# Substitutions in a minibinder against toxin candidate TRINITY_DN28076_c5_g1_i4

The target was toxin candidate TRINITY_DN28076_c5_g1_i4 from Pachycerianthus borealis, possibly a single domain of it.

Target sequence: MLKITSIALLALYLFFTCSEVDSKALRGKGHGRIYSRAARSGVFARQLRGMDAGCPDADAALEEHNTLRAQHGAPALEWDDKLATEARDWANKMAADGQMEHSSEDQRPGEGENLAFQWVGLPELEQTVAEDSDKMWMDEEPLYSEDNPYEALHYTQMVWKDTKKFGIGCAKAGDMMYVAARYSPIGNMMGDFGKNVQ

Starting binder: MKKEDYIKGYLWKRNGKAEFRTDDDKLSEKEKEKYKKKAIEIIEKKDFDDPDVLGVVMWPSSNYNPDDDDDIDEYGAYVYFKKK

In silico complex, binder last:
Amino acid sequence: MLKITSIALLALYLFFTCSEVDSKALRGKGHGRIYSRAARSGVFARQLRGMDAGCPDADAALEEHNTLRAQHGAPALEWDDKLATEARDWANKMAADGQMEHSSEDQRPGEGENLAFQWVGLPELEQTVAEDSDKMWMDEEPLYSEDNPYEALHYTQMVWKDTKKFGIGCAKAGDMMYVAARYSPIGNMMGDFGKNVQ
Amino acid sequence: MKKEDYIKGYLWKRNGKAEFRTDDDKLSEKEKEKYKKKAIEIIEKKDFDDPDVLGVVMWPSSNYNPDDDDDIDEYGAYVYFKKK
């Protein structure tokens, strides 16, 4: 792991910075305040539902990616069962931990990752959880420029021309839903935005 | 609840600035500002118990734990508000 591209360094920096803050926060504070609602529906029940649940709208989420990709000159993504299983496993981990956190590069070598968090006050919003995550990631598009893509990295991964495969998974803990999407080959490589994002 | 039974708020917070819009073009600027304040409050104070809020979809720029007191300062979110 000694040689990392500039984008990999940036991604790693963001992950470490986020992880460090969250680790300190988890150890130091707040275990009971919001937790009482989730705790009454049960950590045990949360784990069971997290293991059962995928994204009910996973097919629609792939279609939304491919609609956006076609508008941006990128070939359609293919669904990949391995990526989907990995994404669901990561969503389950986030649901069990009660925390949204990117996986490390070692846990997803050569794969990109987009995450979302949803609080669902009404069950019908669960039916569009992956689609709504896509829309939020897509909404970064106006922030993108080739010279400064870093405010739009969810969007740029979605339209990354060299990325070929996609999987998405969801997991529920009480009223909270965690979404992970995985992409292969990984996008958002420094120096490659001009040829991959149109 | 059907899509027409709520107001969808779109909130973007980047570089200390918050931008907000809604899908309801009949709201006054005062009403939009009220919804903006409520959306920021729910997300940043992690106050998901508000009876007028039906759901939140978000991506913070850092790790997000709905159960801790840590601040978040960069995110995009959809907030779904009950229509009156």

Every structure and outcome described here was computed, and none was measured in an experiment.

## Step 1: asparagine 63 to tyrosine

Changing binder asparagine 63 to tyrosine made predicted binding stronger. The starting design could not be placed reliably on the target, whereas the variant settled with this loop residue against target Gln99. The broad aromatic ring may have offered a docking surface that asparagine lacked. This variant became the parent sequence.

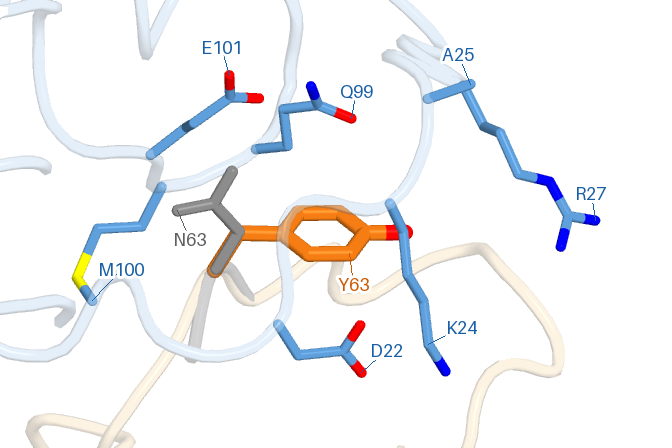
Asparagine 63 to tyrosine near target Gln99, Met100 and Glu101, with the old side chain gray, the new one orange and target residues blue. Here and below, any dashes link polar atoms that lie close in one sampled model; the discussion ignores those that don't recur across predictions.

## Step 2: valine 53 to alanine

With valine 53 changed to alanine, computed binding held steady. Both side chains only grazed target Trp119 from a binder loop. The binder shifted, gaining contacts with target Met100 and His154 while losing one with Glu140 and backbone hydrogen bonds to Gly121 and Leu122. These changes may have offset each other, and Val53 stayed.

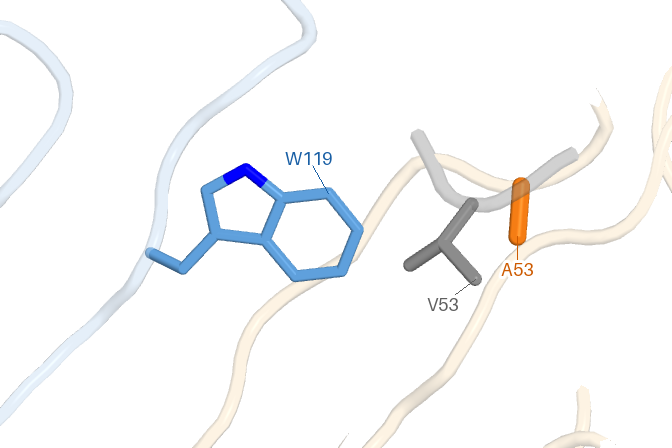
Valine 53 to alanine, with target Trp119.

## Step 3: phenylalanine 48 to leucine

The substitution of phenylalanine 48 to leucine was expected to reduce affinity. Phe48, in a loop, had rested against target Trp119, and without it the binder's placement became uncertain. Leucine is hydrophobic too, but probably could not replace a flat ring against tryptophan. Phe48 was retained.

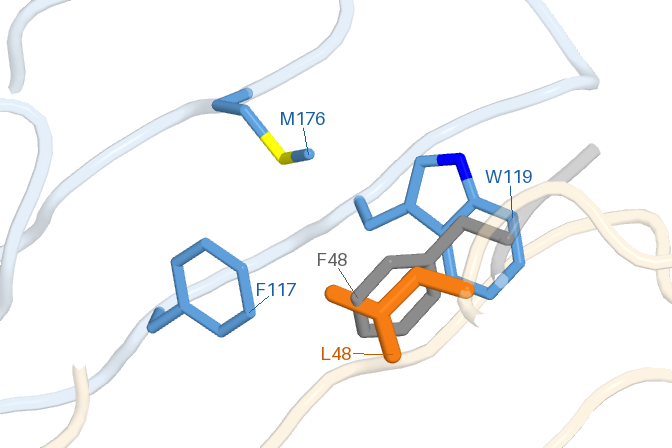
Phenylalanine 48 to leucine, with target Phe117, Trp119 and Met176.

## Step 4: aspartate 70 to valine

Computed binding went down sharply on changing aspartate 70 to valine. Asp70 had no consistent target partner, so contacts do not explain why the variant lacked a reliable pose. A branched, hydrophobic residue may have disturbed this acidic binder loop. The substitution was dropped.

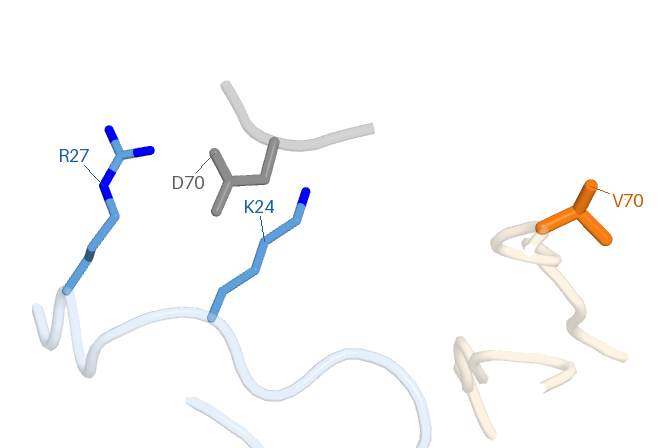
Aspartate 70 to valine, with the variant laid onto the earlier pose and target Lys24 and Arg27 drawn.

## Step 5: aspartate 69 to glutamate

Changing aspartate 69 to glutamate weakened predicted binding. The charge was preserved and Asp69 had made no lasting target contact, yet the docking again became uncertain. The loop may have needed the shorter side chain, although the contacts give no explanation. Asp69 remained.

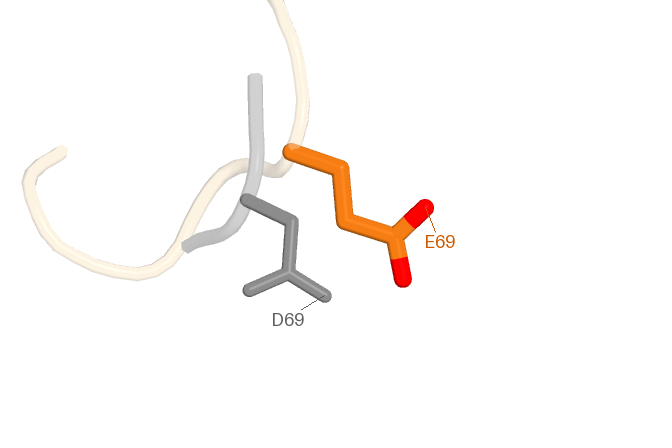
Aspartate 69 to glutamate, with no target residue close enough to draw.

## Step 6: tryptophan 59 to serine

The substitution of tryptophan 59 to serine was expected to enhance affinity. Trp59, on the binder's third strand, had leaned on target Met136, Glu140 and His154. Serine instead hydrogen-bonded to target Trp137, His154 and the backbone of Leu115, suggesting that a small hydroxyl suited this site better than a bulky ring.

As the binder repositioned, its Trp12 reached target Glu140 and its Val53 settled against Trp119, while its Tyr6 left Leu122. Ser59 joined the parent sequence.

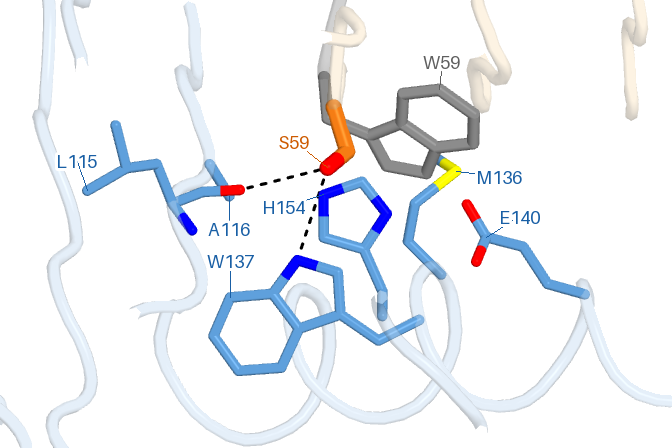
Tryptophan 59 to serine, with target Leu115, Met136, Trp137, Glu140 and His154.

## Step 7: glutamate 19 to isoleucine

Changing glutamate 19 to isoleucine left predicted binding essentially unchanged. Neither residue engaged the target from this position on the second strand. The newly gained contacts of binder Trp12 and Val53 disappeared at no evident cost. Glu19 was kept.

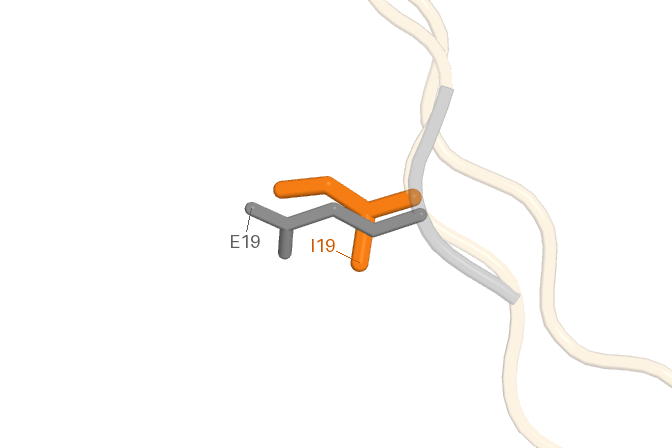
Glutamate 19 to isoleucine, with no target residue within drawing range.

## Step 8: valine 57 to leucine

Computed binding went up greatly when valine 57 was changed to leucine. Both residues reached from the third strand to Gln118 on a target strand and to Asp132 and Met136 on a target helix. Leucine extends one carbon farther and plausibly filled that space more snugly.

The pose also moved: binder Tyr6 regained target Leu122, while Phe48 lost Phe117 and Val53 lost Trp119. Leu57 was carried forward.

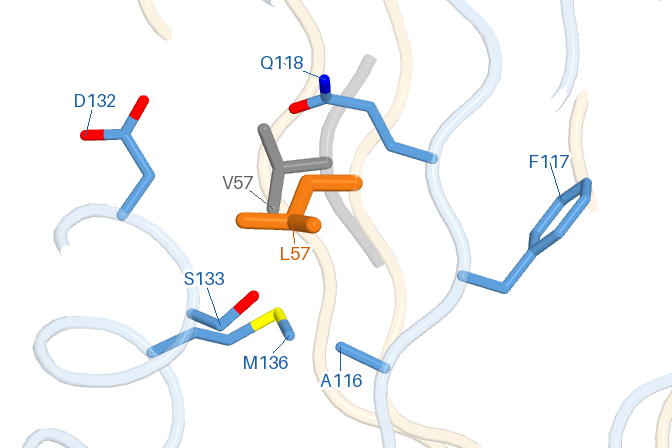
Valine 57 to leucine, with target Gln118, Asp132 and Met136.

## Step 9: tryptophan 12 to methionine and serine 62 to proline

Together, tryptophan 12 to methionine and serine 62 to proline strengthened predicted binding. On the first strand, Trp12 had touched target Leu143 and Glu151, whereas the flexible methionine lay along helical Asp139, Glu140 and Leu143. Ser62 had only brushed the target, including the loop from Met100 to His102. Proline nestled against Leu153 and His154 and may have stiffened its own loop.

In the shifted pose, binder Arg14 hydrogen-bonded to the backbone of target Glu151 and Phe48 recovered Phe117. Binder Val56 and Pro66 lost their packing against Trp119 and Met176, respectively. Both substitutions entered the parent sequence, and their contributions could not be separated.

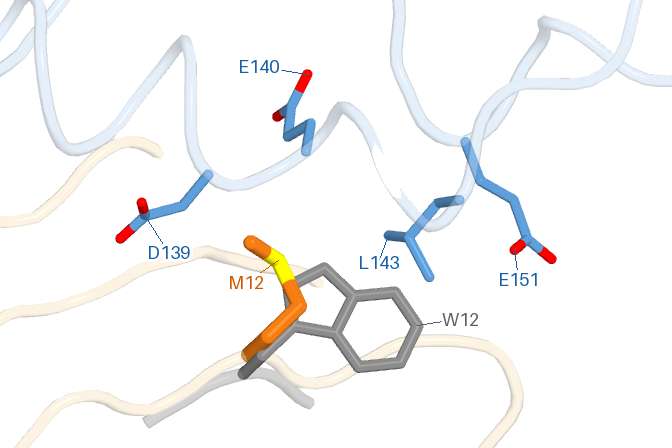
Tryptophan 12 to methionine, with target Asp139, Glu140, Leu143 and Glu151.

## Step 10: lysine 46 to leucine

Predicted affinity was about the same after changing lysine 46 to leucine. Lysine had no steady partner, and leucine just skimmed target Phe117, suggesting that this loop position was peripheral. Binder Val56 regained its packing against target Trp119, but Lys46 stayed.

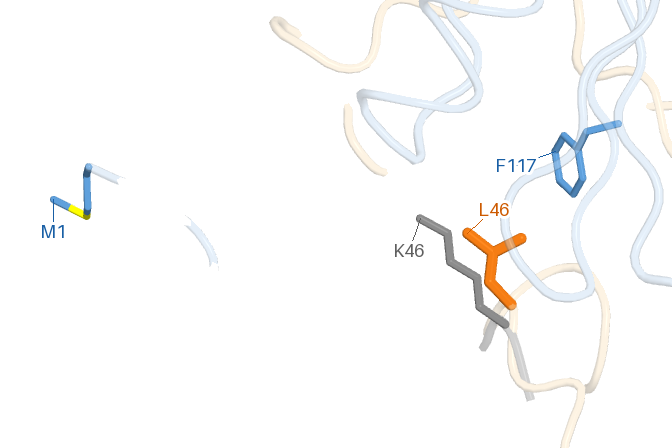
Lysine 46 to leucine, with target Met1 and Phe117.

## Step 11: proline 60 to isoleucine

Changing proline 60 to isoleucine made little difference to computed binding. Both residues lay against target Met100 from the third strand. Isoleucine added a backbone hydrogen bond to target His154, but binder Ser59 lost its bonds to His154 and Leu115, which may have cancelled the gain. Pro60 was retained.

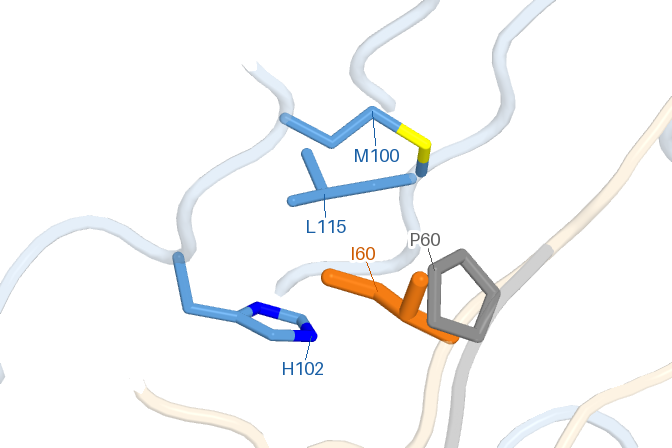
Proline 60 to isoleucine, with target Met100, His102 and Leu115.

## Step 12: isoleucine 72 to glutamate

The substitution of isoleucine 72 to glutamate had no clear effect on predicted binding. Neither loop residue made a persistent target contact, which probably explains why a new charge was tolerated. The parent sequence kept Ile72.

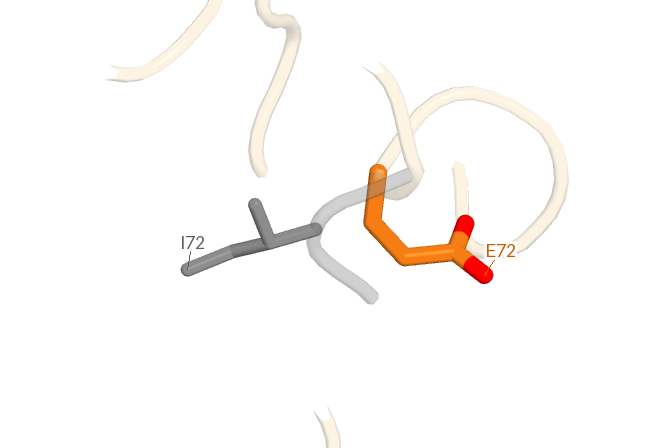
Isoleucine 72 to glutamate, with no target residue near enough to show.

## Step 13: lysine 2 to glutamate and leucine 57 to valine

Predicted binding was much weaker with lysine 2 changed to glutamate and leucine 57 to valine. Position 2, in a loop, only grazed target Glu124 in either form, though glutamate brought a like charge near it. Valine kept leucine's partners, target Gln118, Asp132 and Met136, but presumably fitted more loosely. Step 8 makes the reversion the likelier cause, without excluding a contribution from Glu2. Neither substitution was kept.

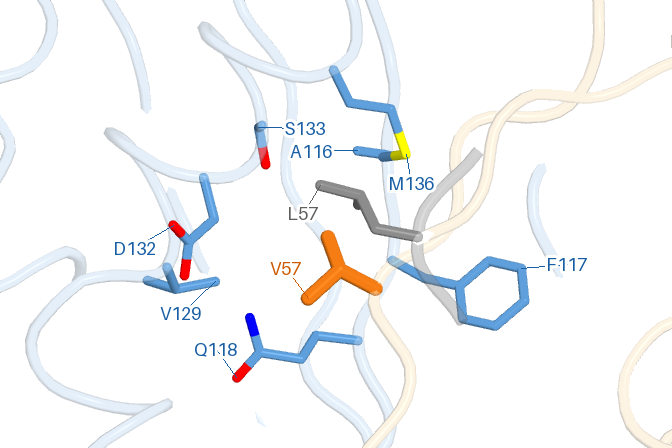
Leucine 57 to valine, with target Gln118, Asp132 and Met136.

## Step 14: aspartate 49 to asparagine

Computed binding stayed level on changing aspartate 49 to asparagine. This loop position had no regular target contact with or without its charge. Elsewhere, a salt bridge between binder Arg21 and target Asp139 vanished without an apparent penalty. Asp49 remained.

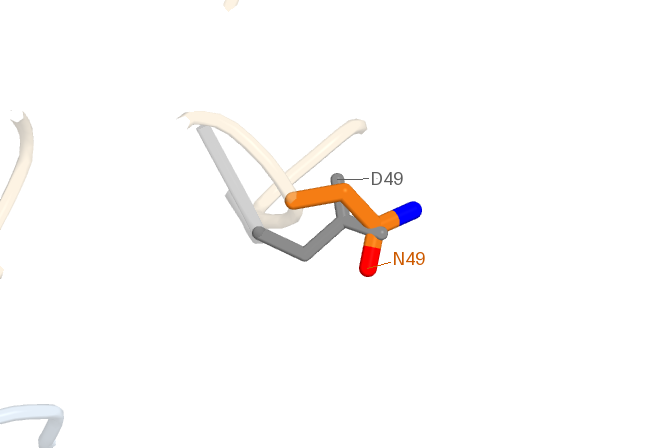
Aspartate 49 to asparagine, with no target residue close enough to draw.

## Step 15: lysine 46 to phenylalanine

Changing lysine 46 to phenylalanine was expected to leave affinity much as it was. Unlike lysine, the ring settled against target Phe117. As with leucine in step 10, added hydrophobic surface here seemed to contribute little, and the substitution was not adopted.

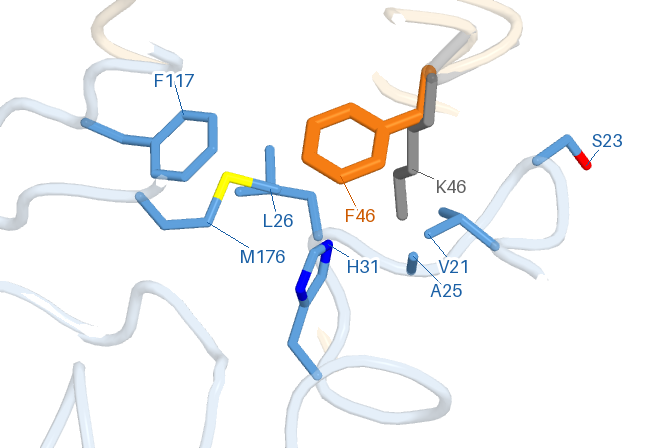
Lysine 46 to phenylalanine, with the old binder laid onto the new pose and target residues including Phe117 and Met176 drawn.

## The final design

The best design was the parent sequence from step 9, carrying Met12, Leu57, Ser59, Pro62 and Tyr63. Its interface was modelled with confidence, and its predicted binding was far stronger than the starting design's.

Final binder: MKKEDYIKGYLMKRNGKAEFRTDDDKLSEKEKEKYKKKAIEIIEKKDFDDPDVLGVLMSPSPYYNPDDDDDIDEYGAYVYFKKK

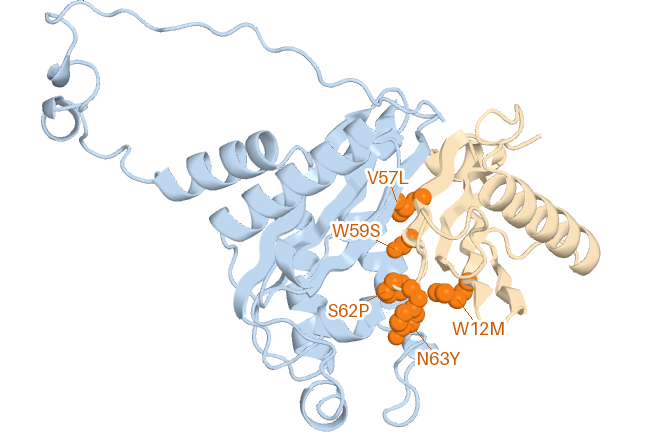
The final complex, with the target pale blue, the binder pale orange and side chains that differ from the start as orange spheres.

## What the predictions favored against this target

At the center, the predictions favored strand pairing: binder Leu54, Val56 and Met58 made backbone hydrogen bonds along target Phe117, Trp119, Gly121 and Leu122. They preferred leucine at binder position 57 against Gln118, Asp132 and Met136, a small hydroxyl at 59 toward Trp137 and His154, and an aromatic ring at 48 against Phe117 and Trp119.

Tyrosine was favored at 63, where it finally lay against target Leu153, and Met12 and Pro62 were favored as a pair. Along the target's acidic helix, binder Arg14 formed a salt bridge with Glu140, and Arg21 and Tyr78 bonded to Asp139, although these positions were never varied.

The predictions argued against valine at 57, tryptophan at 59 and leucine at 48, and against glutamate at 69 or valine at 70 despite the absence of steady target contacts there. The substitutions tried at 19, 46, 49, 53, 60 and 72 brought no clear predicted benefit, even when they added a contact.